# Substitutions Across the Interface of a Minibinder for TonB

The target is the protein TonB from *Pseudoalteromonas*, and the binder is a 72-residue minibinder.

Target sequence: MTKKCFLYSVGVVLFSPVLFAKTHFADVQITHLYPDVAQAIWLRKSNNTPKYPIALAKKGIKGCAIYTFNIDSSGDVSDVELVSAIPTRVLPKEAKKLLRNSEWKIADGQNAGVEKRTTRIDYCMGGESVEQAQQQCIAQSKLACSTNN

Starting design, the first parent: NSEEERREAIERMYRIIRETVRIAERDPNVEDVIVGKYADNPEYIEYRVIVVDREGNPKVVLAVRAILKRKQ

In silico complex, binder last:
């Protein structure tokens, strides 16, 4: 309750440091888990990079989610079900929206068919540059996406 | 064209992003600055800088591309 408390008094001269906005370098990684790549019928169209949701970024929410879902013979997604997530709230809802809206194409050498798929999404924020954020997100995507159970 | 031209395009994009962030961080109306990739394909990479004001309203203040492959 000394000179530093004095910096917070209303109507008193404040010698605060300049307040800068907080900068977040964000990245999103999508990891294919199942089926094995050689057997996969479907590829996610890569012309669209998943965007970091503003709602997550404003709250500083980062982490991962693992989902299972079906892709039918027309390439339409259904039955999107959560397997695990860190954290268990808010983030998985955004990951579910991303998967529901994903566009799919047939992999070379495959025929259209139904596929059950397991996919991991990592939402990362950190580092001092876009390159560092990407490197950190790739590293995070290799870690377990669940509490130690 | 060449791998060097692609590297230079990416580095120009990073410089523009850094300068935009530096300016946005000092705006007293801005609470958060968010930098993220919006496209990554064989033809270009696109990043955006989004500022969030102190009421929580987001605004895109930069959308910049590094051209990786020139049109014929």
């Amino acid at each position: 309750m000394t000179k530093k408390c004095f910096l917070y008094s209303v109507g008193v001269v404040l010698f605060s440091p300049v307040l800068f906005a907080k900068t977040h370098f964000a990245d999103v990684q999508i990891t294919h888990l199942y089926p094995d790549v050689a057997q996969a019928i479907w590829l996610r169209k890569s012309n669209n990079t998943p965007k970091y949701p503003i709602a997550l970024a404003k709250k500083g929410i980062k982490g991962c989610a693992i989902y299972t879902f079906n892709i039918d013979s027309s390439g339409d997604v259904s039955d999107v079900e959560l397997v695990s997530a860190i954290p268990t709230r808010v983030l998985p809802k955004e990951a579910k929206k991303l998967l529901r809206n994903s566009e799919w194409k047939i992999a070379d050498g495959q025929n259209a068919g139904v596929e059950k798929r397991t996919t991991r999404i990592d939402y990362c924020m950190g580092g001092e540059s876009v390159e560092q954020a990407q490197q950190q997100c790739i590293a995070q995507s290799k870690l377990a996406c669940s509490t130690n159970n | 064209n060449s791998e060097e031209e692609r590297r230079e395009a990416i580095e120009r994009m990073y410089r523009i992003i850094r300068e935009t962030v530096r300016i946005a961080e000092r705006d007293p109306n801005v609470e958060d600055v968010i930098v993220g990739k919006y496209a990554d394909n064989p033809e270009y990479i696109e990043y955006r800088v989004i500022v969030v004001d102190r009421e929580g309203n987001p605004k895109v203040v930069l959308a910049v591309r590094a051209i990786l492959k020139r049109k014929q």

The structures and the changes in binding described here were all computed with a prediction model, and none was measured in a laboratory.

## Strands 1 and 2 and the loops they face

The first step combined Glu31 to Asp, Lys37 to Glu, Tyr47 to Glu and Gly56 to Gln. In the parent, Glu31 on strand 1 paired backbone to backbone with the target's Lys22. Lys37, further along that strand, lightly touched the target's Thr49 and Gln134. Tyr47 on strand 2 rested on Val130, and Gly56 on strand 3 brushed Lys58. Together the substitutions are predicted to be strongly deleterious, and the parent was kept. Asp31 held its backbone pairing, Glu47 still met Val130, and Gln56 gained a backbone hydrogen bond to Lys58, but the binder shifted on the target. Glu47 now lay beside Val130, next in sequence to the acidic Glu131, so repulsion between like charges may have contributed.

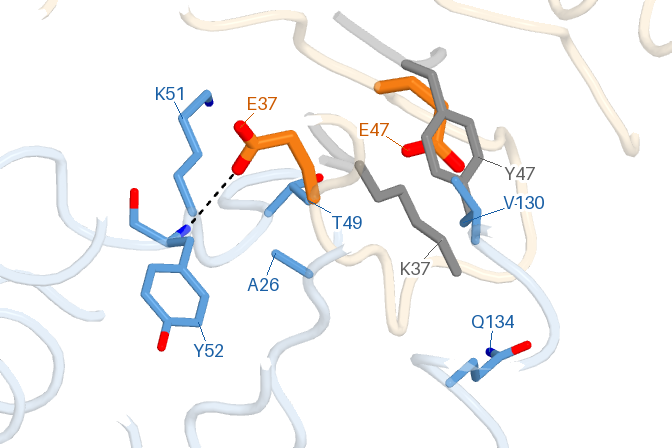
Close-up of Lys37 to Glu and Tyr47 to Glu with the target's Ala26, Thr49, Lys51, Tyr52, Val130 and Gln134; old side chains are gray, new ones orange and target residues blue. Throughout, dashed lines are the polar contacts of just the one model drawn; the description keeps to bonds found in a majority of the models.

The second step was a single substitution, Tyr38 to Phe, on strand 1, where the tyrosine made only light contact with the target's Thr49. Predicted affinity increased, and Phe38 was carried into the new parent. The phenylalanine lay against the target's Lys51 instead. Its less polar ring may sit more easily along the hydrocarbon part of that lysine.

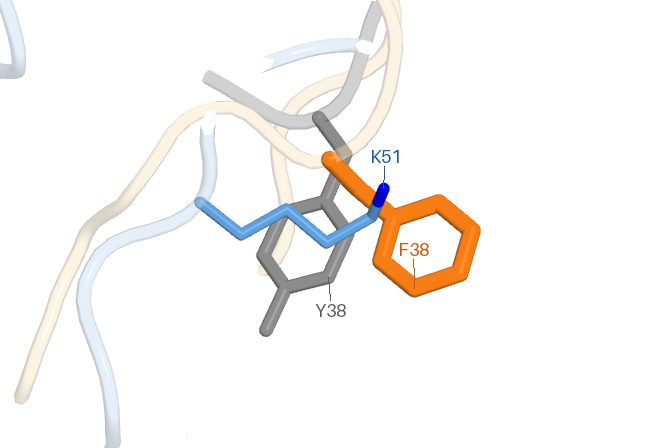
Close-up of Tyr38 to Phe with the target's Lys51.

The next step joined Val21 to Ala and Arg26 to Asn on helix 1 with Phe38 to Trp on strand 1 and Val52 to Ala on strand 2. The old residues packed, in that order, against the target's Thr23, Phe20, Lys51 and Lys58. The modelled interaction got weaker, so none was kept. Ala21 still reached Thr23, and Trp38 covered Asn48 and Lys51 while pairing its backbone with Thr49. Asn26, however, lost its partner, Ala52 moved to Ile54, and the binder shifted, costing Glu25 its backbone pairing with the target's Ala21. Trimming two valines to alanine probably removed useful nonpolar surface.

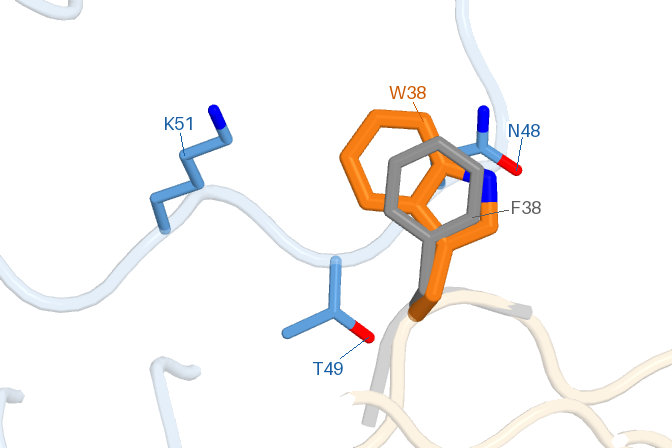
Close-up of Phe38 to Trp with the target's Asn48, Thr49 and Lys51, the old binder laid onto the new pose.

Two tryptophans came next: Lys37 to Trp on strand 1 and Ile50 to Trp on strand 2. Lys37 had packed against the target's Thr49 and Ile50 against its Ile54. The pair is predicted to be deleterious, and the parent stayed. Trp37 gained many contacts, among them hydrogen bonds to Asp27, backbone pairing with Val28 and packing on Gln29, Gln134 and Ile138, while Trp50 moved to Lys51. Yet the binder shifted, and its Val21 no longer met the target's Thr23. Accommodating two large rings may have cost more than the new contacts returned.

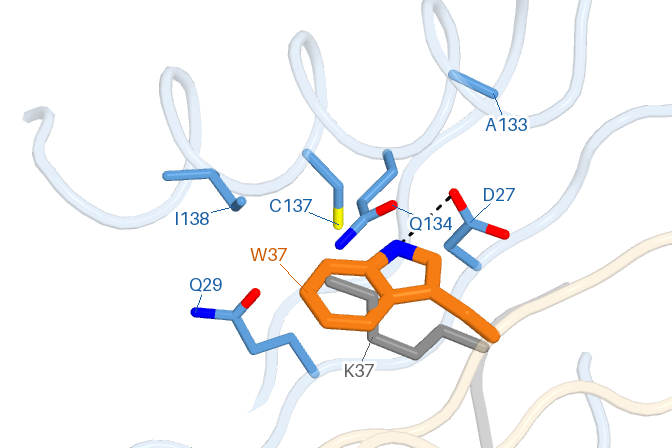
Close-up of Lys37 to Trp with the target's Asp27, Gln29, Ala133, Gln134, Cys137 and Ile138, the old binder laid onto the new pose.

The following step made four substitutions: Glu31 to Gln, Phe38 to Pro and Ala39 to Gln on strand 1, and Arg54 to Ile in a loop. Glu31 supplied the backbone pairing with the target's Lys22, Phe38 packed on Lys51, Ala39 grazed Thr49, and Arg54 had no lasting partner. Predicted affinity decreased sharply, and the set was dropped. Gln39 formed new bonds with the target's Val28, Ile30 and Arg44, and Pro38 met Thr49 and Pro50. But the pairing at position 31 was gone, and the shifted pose brought the binder's Arg48 close to the target's like-charged Lys51. Proline fits poorly within a β-strand, which may be part of the cause.

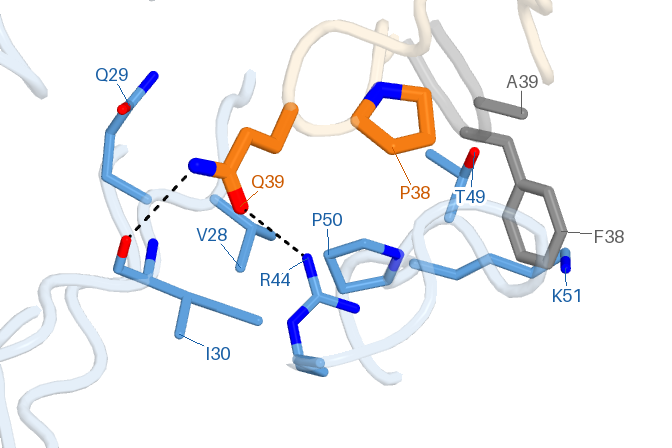
Close-up of Phe38 to Pro and Ala39 to Gln with the target's Val28, Gln29, Ile30, Arg44, Thr49, Pro50 and Lys51, the old binder laid onto the new pose.

## Helix 1 and the strand beside it

Tyr14 to Met, on helix 1, was tried with Pro42 to Lys in a loop. The tyrosine packed on the target's Val130 and Glu131; the proline only skimmed Ser46. The model expected a large loss of affinity, and the parent was retained. Neither Met14 nor Lys42 kept a lasting contact, although the binder's Glu31 gained a salt bridge with the target's Lys58. The lost contact with Val130 and Glu131 is the likeliest reason, though the pair was not tested separately.

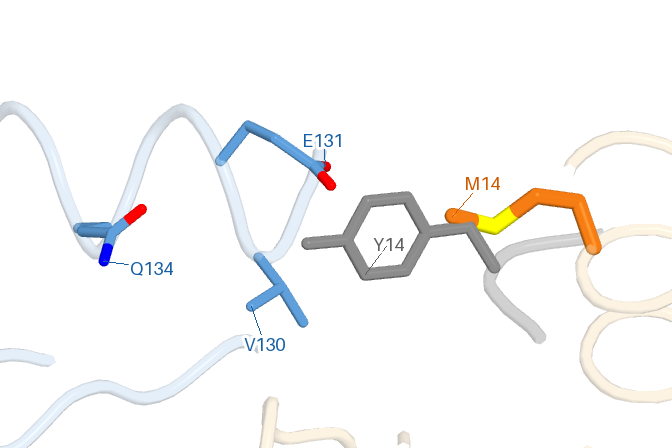
Close-up of Tyr14 to Met with the target's Val130, Glu131 and Gln134.

The next step took Ile17 to Val and Ala24 to Val on helix 1, with Asp32 to Asn and Lys37 to Leu on strand 1. Ile17 packed on the target's Val130, Ala24 had no steady partner, Asp32 hydrogen-bonded to His24 and lay against it, and Lys37 packed on Thr49. This combination is predicted to be strongly deleterious, and it was not adopted. Asn32 preserved both contacts with His24. Val17 lost Val130, perhaps because its side chain is shorter, and Leu37 made only glancing contacts.

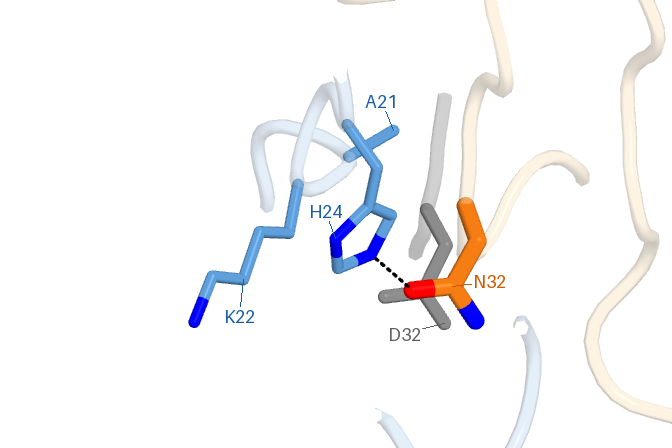
Close-up of Asp32 to Asn with the target's Ala21, Lys22 and His24.

Ile34 to Leu was then paired with Phe38 to Met, both on strand 1. The isoleucine packed on the target's Ala57 and the phenylalanine on its Lys51. The modelled interaction became weaker, leaving the parent in place. Leu34 kept Ala57 and added His24, and Met38 still packed on Lys51, so the contacts do not explain the decline.

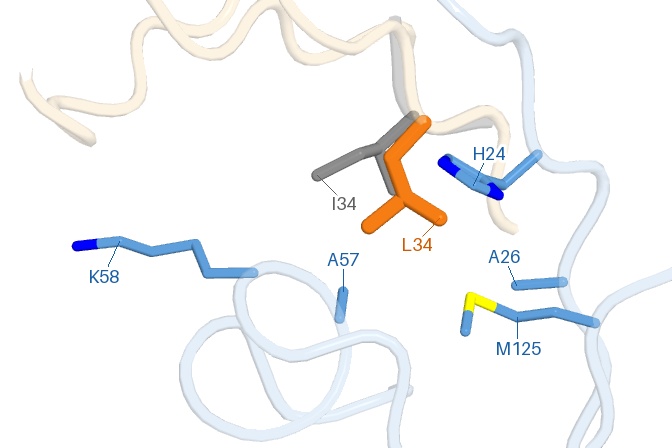
Close-up of Ile34 to Leu with the target's His24, Ala26, Ala57, Lys58 and Met125.

Lys37 to Gly and Asp40 to Leu, again on strand 1, followed. Lys37 packed on the target's Thr49, and Asp40 bonded to the same residue through its backbone. The pair is predicted to be neutral, and the parent was kept. After a shift in pose, Gly37 paired its backbone with the target's Ala26 and Val28, and Leu40 packed on Ile30. Meanwhile, the binder's Val21, Phe38 and Ile50 lost their contacts with Thr23, Lys51 and Ile54. Gains and losses may simply have offset each other.

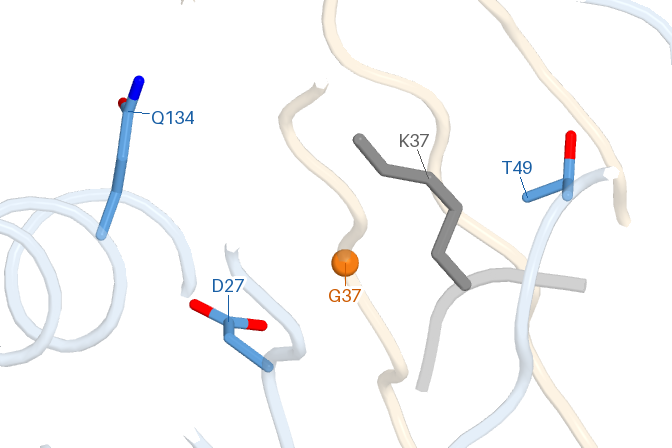
Close-up of Lys37 to Gly with the target's Asp27, Thr49 and Gln134.

Another four-part step placed Ile17 to Thr and Ala24 to Ile on helix 1 alongside Glu31 to Ile and Lys37 to Ala on strand 1. In the parent, Ile17 met the target's Val130, Glu31 paired with Lys22, Lys37 packed on Thr49, and Ala24 touched nothing steadily. Predicted affinity fell by a large margin, and the parent stood. The model settled on no reliable placement for the binder, so there are no new contacts from which to draw a cause.

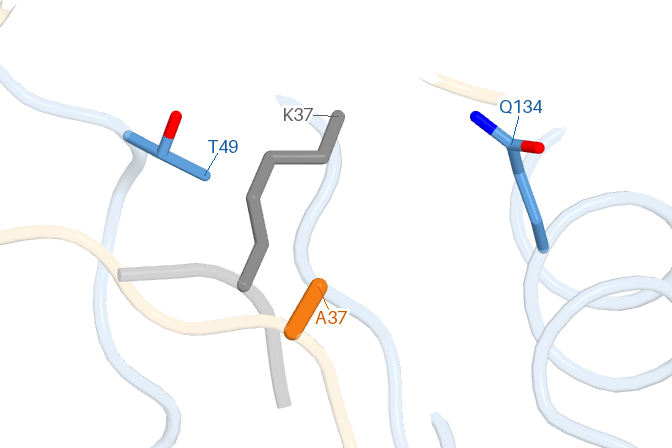
Close-up of Lys37 to Ala with the target's Thr49 and Gln134.

## Strand 2 and the end of helix 1

Tyr47 to Lys was tested alone on strand 2, where the tyrosine packed on the target's Val130. The substitution is predicted to be neutral, and it was not carried forward at this point. Lys47 still covered Val130 and added a salt bridge with the target's Asp27. Against that, strand 1 lost contacts with Thr49 and Lys51, which may have cancelled the benefit of the new charge pair.

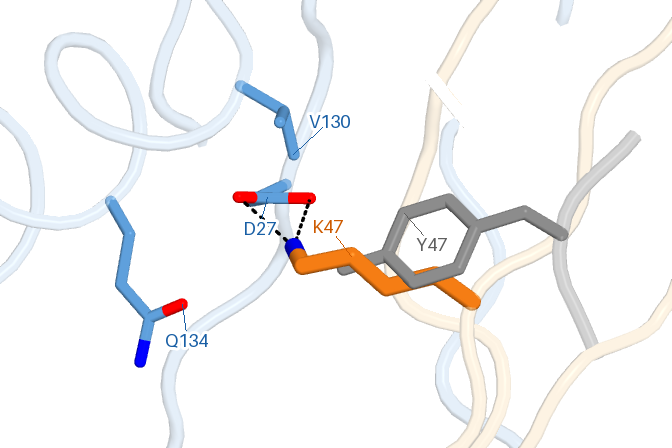
Close-up of Tyr47 to Lys with the target's Asp27, Val130 and Gln134.

Val21 to Arg on helix 1 was combined with Val33 to Thr on strand 1. Both valines packed on the target's Thr23, and Val33 also paired its backbone with Lys22 and His24. The model predicted a severe loss, and both substitutions were discarded. It gave no dependable pose, so contacts cannot be compared. Replacing two nonpolar side chains with polar ones is a plausible cause.

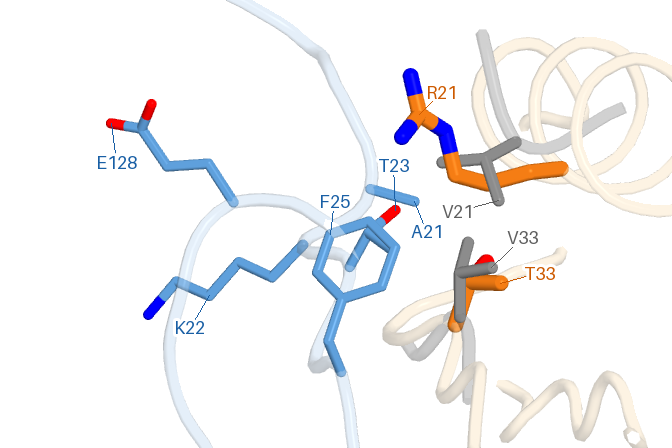
Close-up of Val21 to Arg and Val33 to Thr with the target's Ala21, Lys22, Thr23, Phe25 and Glu128.

Glu25 to Trp, near the end of helix 1, was also tested alone. The glutamate paired its backbone with the target's Ala21 and both hydrogen-bonded to and packed on Thr23. This one substitution is predicted to be strongly deleterious, and the parent was unchanged. Again no trustworthy pose emerged. Tryptophan is bulkier and lacks the carboxylate, so it probably could not replace the glutamate's bond to Thr23.

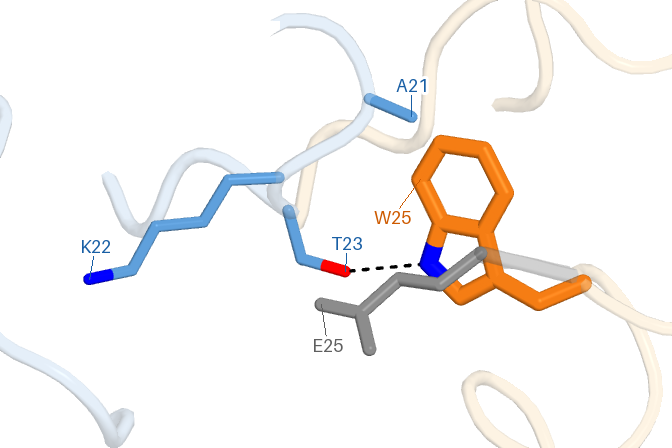
Close-up of Glu25 to Trp with the target's Ala21, Lys22 and Thr23.

## Helix 1 and the middle of strand 1

The next step joined Tyr14 to Arg on helix 1 with Gly36 to Gln on strand 1. Tyr14 packed on the target's Val130 and Glu131, while Gly36 barely met Ala26. The pair is predicted to be beneficial, and both residues entered the new parent. Arg14 formed a salt bridge with Glu131. Gln36 packed on the target's Ala26, Lys51 and Tyr52 and hydrogen-bonded to the backbones of Pro50 and Tyr52. Opposite charge at one site and a longer polar side chain at the other both fit the result, but their shares are unknown.

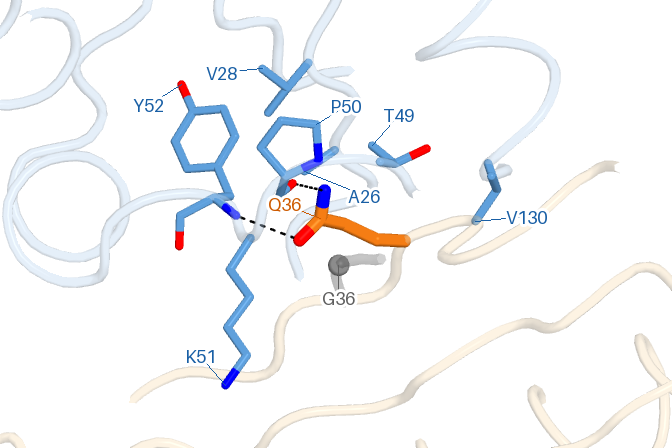
Close-up of Gly36 to Gln with the target's Ala26, Val28, Thr49, Pro50, Lys51, Tyr52 and Val130.

Phe38 to His and Ala39 to Glu came next on strand 1. In this parent, Phe38 paired its backbone with the target's Thr49, and Ala39 lightly touched Asn48. Predicted affinity decreased, and the substitutions were set aside. His38 packed on Thr49 and Pro50 but no longer showed the backbone pairing, whose loss may have mattered. Glu39 gained a hydrogen bond to the target's Gln134, which did not make up the difference.

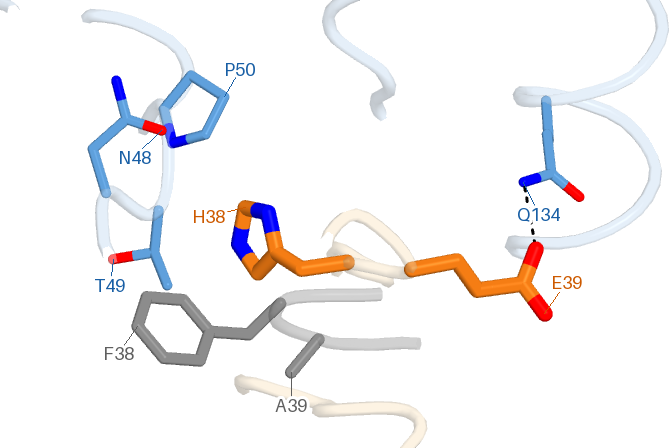
Close-up of Phe38 to His and Ala39 to Glu with the target's Asn48, Thr49, Pro50 and Gln134.

Phe38 to Tyr then restored the original residue in the new setting, where the phenylalanine was paired with the target's Thr49. The change is predicted to be neutral, and Phe38 stayed. Tyr38 retained that pairing and added packing and a hydrogen bond with Asn48. The extra polar contact apparently brought no net gain, so the earlier preference for phenylalanine seems to depend on the surrounding design.

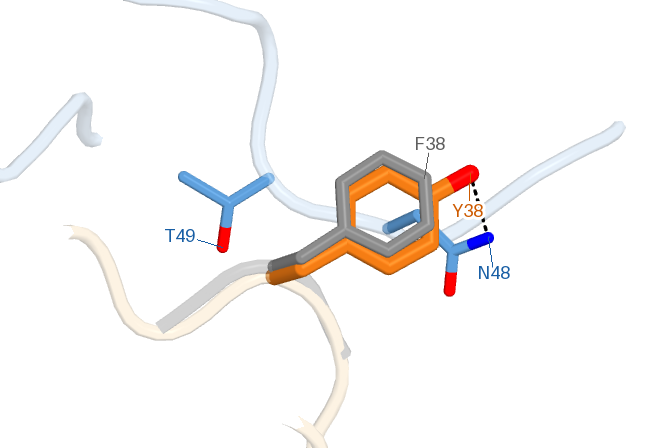
Close-up of Phe38 to Tyr with the target's Asn48 and Thr49.

The following step changed Arg14 to Thr, Glu31 to Arg, Gln36 to Asn and Arg54 to Lys. Arg14 held the salt bridge with the target's Glu131, Glu31 paired with Lys22, Gln36 made its group of contacts around Ala26 and residues 50 to 52, and Arg54 grazed Leu19. The modelled interaction became much weaker, and the parent was kept. Arg31 kept its pairing and added a bond to the backbone of Lys58. Thr14 and Lys54 made no lasting contact, and Asn36 retained only Ala26. Shorter side chains at positions 14 and 36 probably could not reach the same partners.

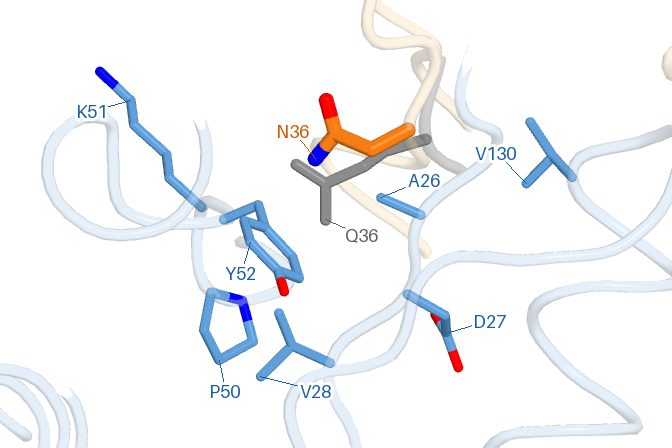
Close-up of Gln36 to Asn with the target's Ala26, Asp27, Val28, Pro50, Lys51, Tyr52 and Val130.

## The end of strand 1 and its partner on strand 2

Asp40 to Glu and Asn41 to Arg at the end of strand 1 were combined with Tyr47 to Lys on strand 2 and Lys71 to Arg near the chain's end. Tyr47 packed on the target's Val130 and hydrogen-bonded to Glu131; the other three had no steady partner. Predicted affinity increased, and all four substitutions were carried forward. Glu40 now hydrogen-bonded to the target's Gln134 and Arg41 to its Asn48. Lys47 kept Val130 and formed a salt bridge with Glu131, while Arg71 still touched nothing. The new polar and charged contacts may account for the gain, though no single substitution can be credited.

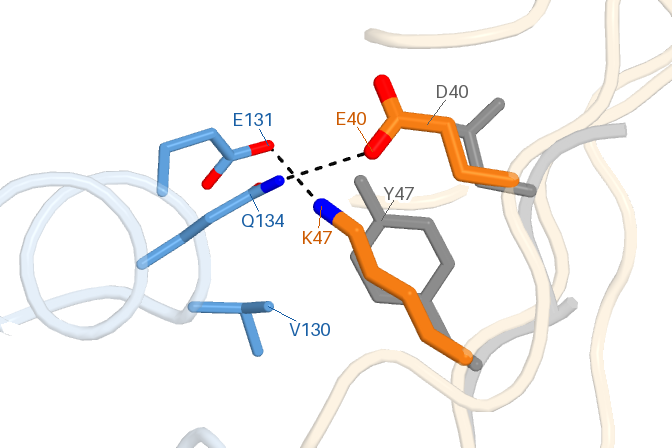
Close-up of Asp40 to Glu and Tyr47 to Lys with the target's Val130, Glu131 and Gln134.

Lys47 to Phe on strand 2 was tried with Arg54 to Thr in the loop. The lysine packed on the target's Val130 and held the salt bridge with Glu131; Arg54 only skimmed Leu19. The pair is predicted to be deleterious, and the parent was retained. Phe47 still covered Val130 but, being uncharged, could not keep the salt bridge. The binder's Gln36 also lost several of its contacts, and Thr54 made none that lasted.

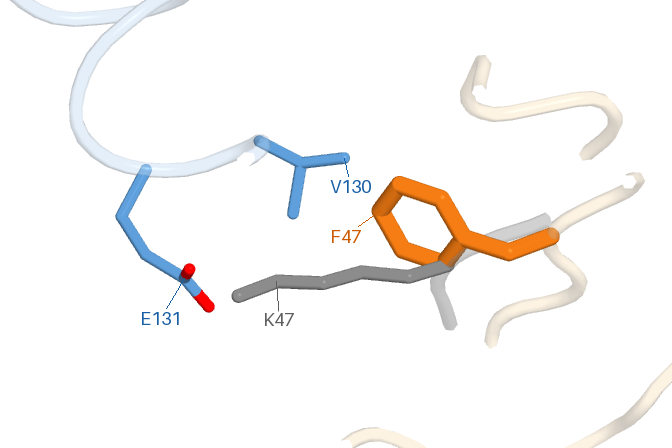
Close-up of Lys47 to Phe with the target's Val130 and Glu131.

## The resulting design

The best design overall was therefore the parent that entered the last step. It carries Arg14, Gln36, Phe38, Glu40, Arg41, Lys47 and Arg71, and its predicted improvement over the starting design is large.

Best design: NSEEERREAIERMRRIIRETVRIAERDPNVEDVIVQKFAERPEYIEKRVIVVDREGNPKVVLAVRAILKRRQ

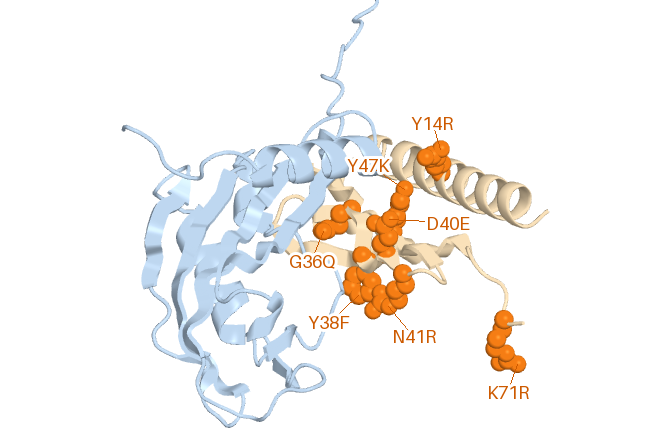
The whole final complex, with the target pale blue, the binder pale orange and the side chains that differ from the start shown as orange spheres.

## What this target wants from a binder

The predictions favor a strand 1 that pairs its backbone with the target's strand from Lys22 to Ala26, through binder residues 31, 33 and 35. Every replacement of Glu31 came in a strongly unfavorable group, even when the pairing survived, so keeping it is the cautious choice. Small nonpolar residues suit positions 21 and 33 near Thr23, and isoleucine suits position 17 near Val130, although their replacements were never tested alone. Glu25 has the clearest support, because changing it to tryptophan was harmful by itself in the predictions.

Around the target's Glu131, positive charge appears useful: arginine at position 14 and lysine at 47, where the side chain should also cover Val130. Lysine at 47 was neutral alone in an earlier parent, so its value may depend on its surroundings. Glutamine at 36 appears long enough to reach the loop at Pro50 to Tyr52. Position 38 favors phenylalanine or tyrosine, while Glu40 and Arg41 offer plausible polar contacts with Gln134 and Asn48.

The predictions advise against negative charge at 47, short side chains at 14 and 36, and proline at 38, with the reservation that each was tested only in combination. No replacement of Lys37 improved the prediction. More contacts did not reliably mean a better outcome, especially when the binder had to shift to make them.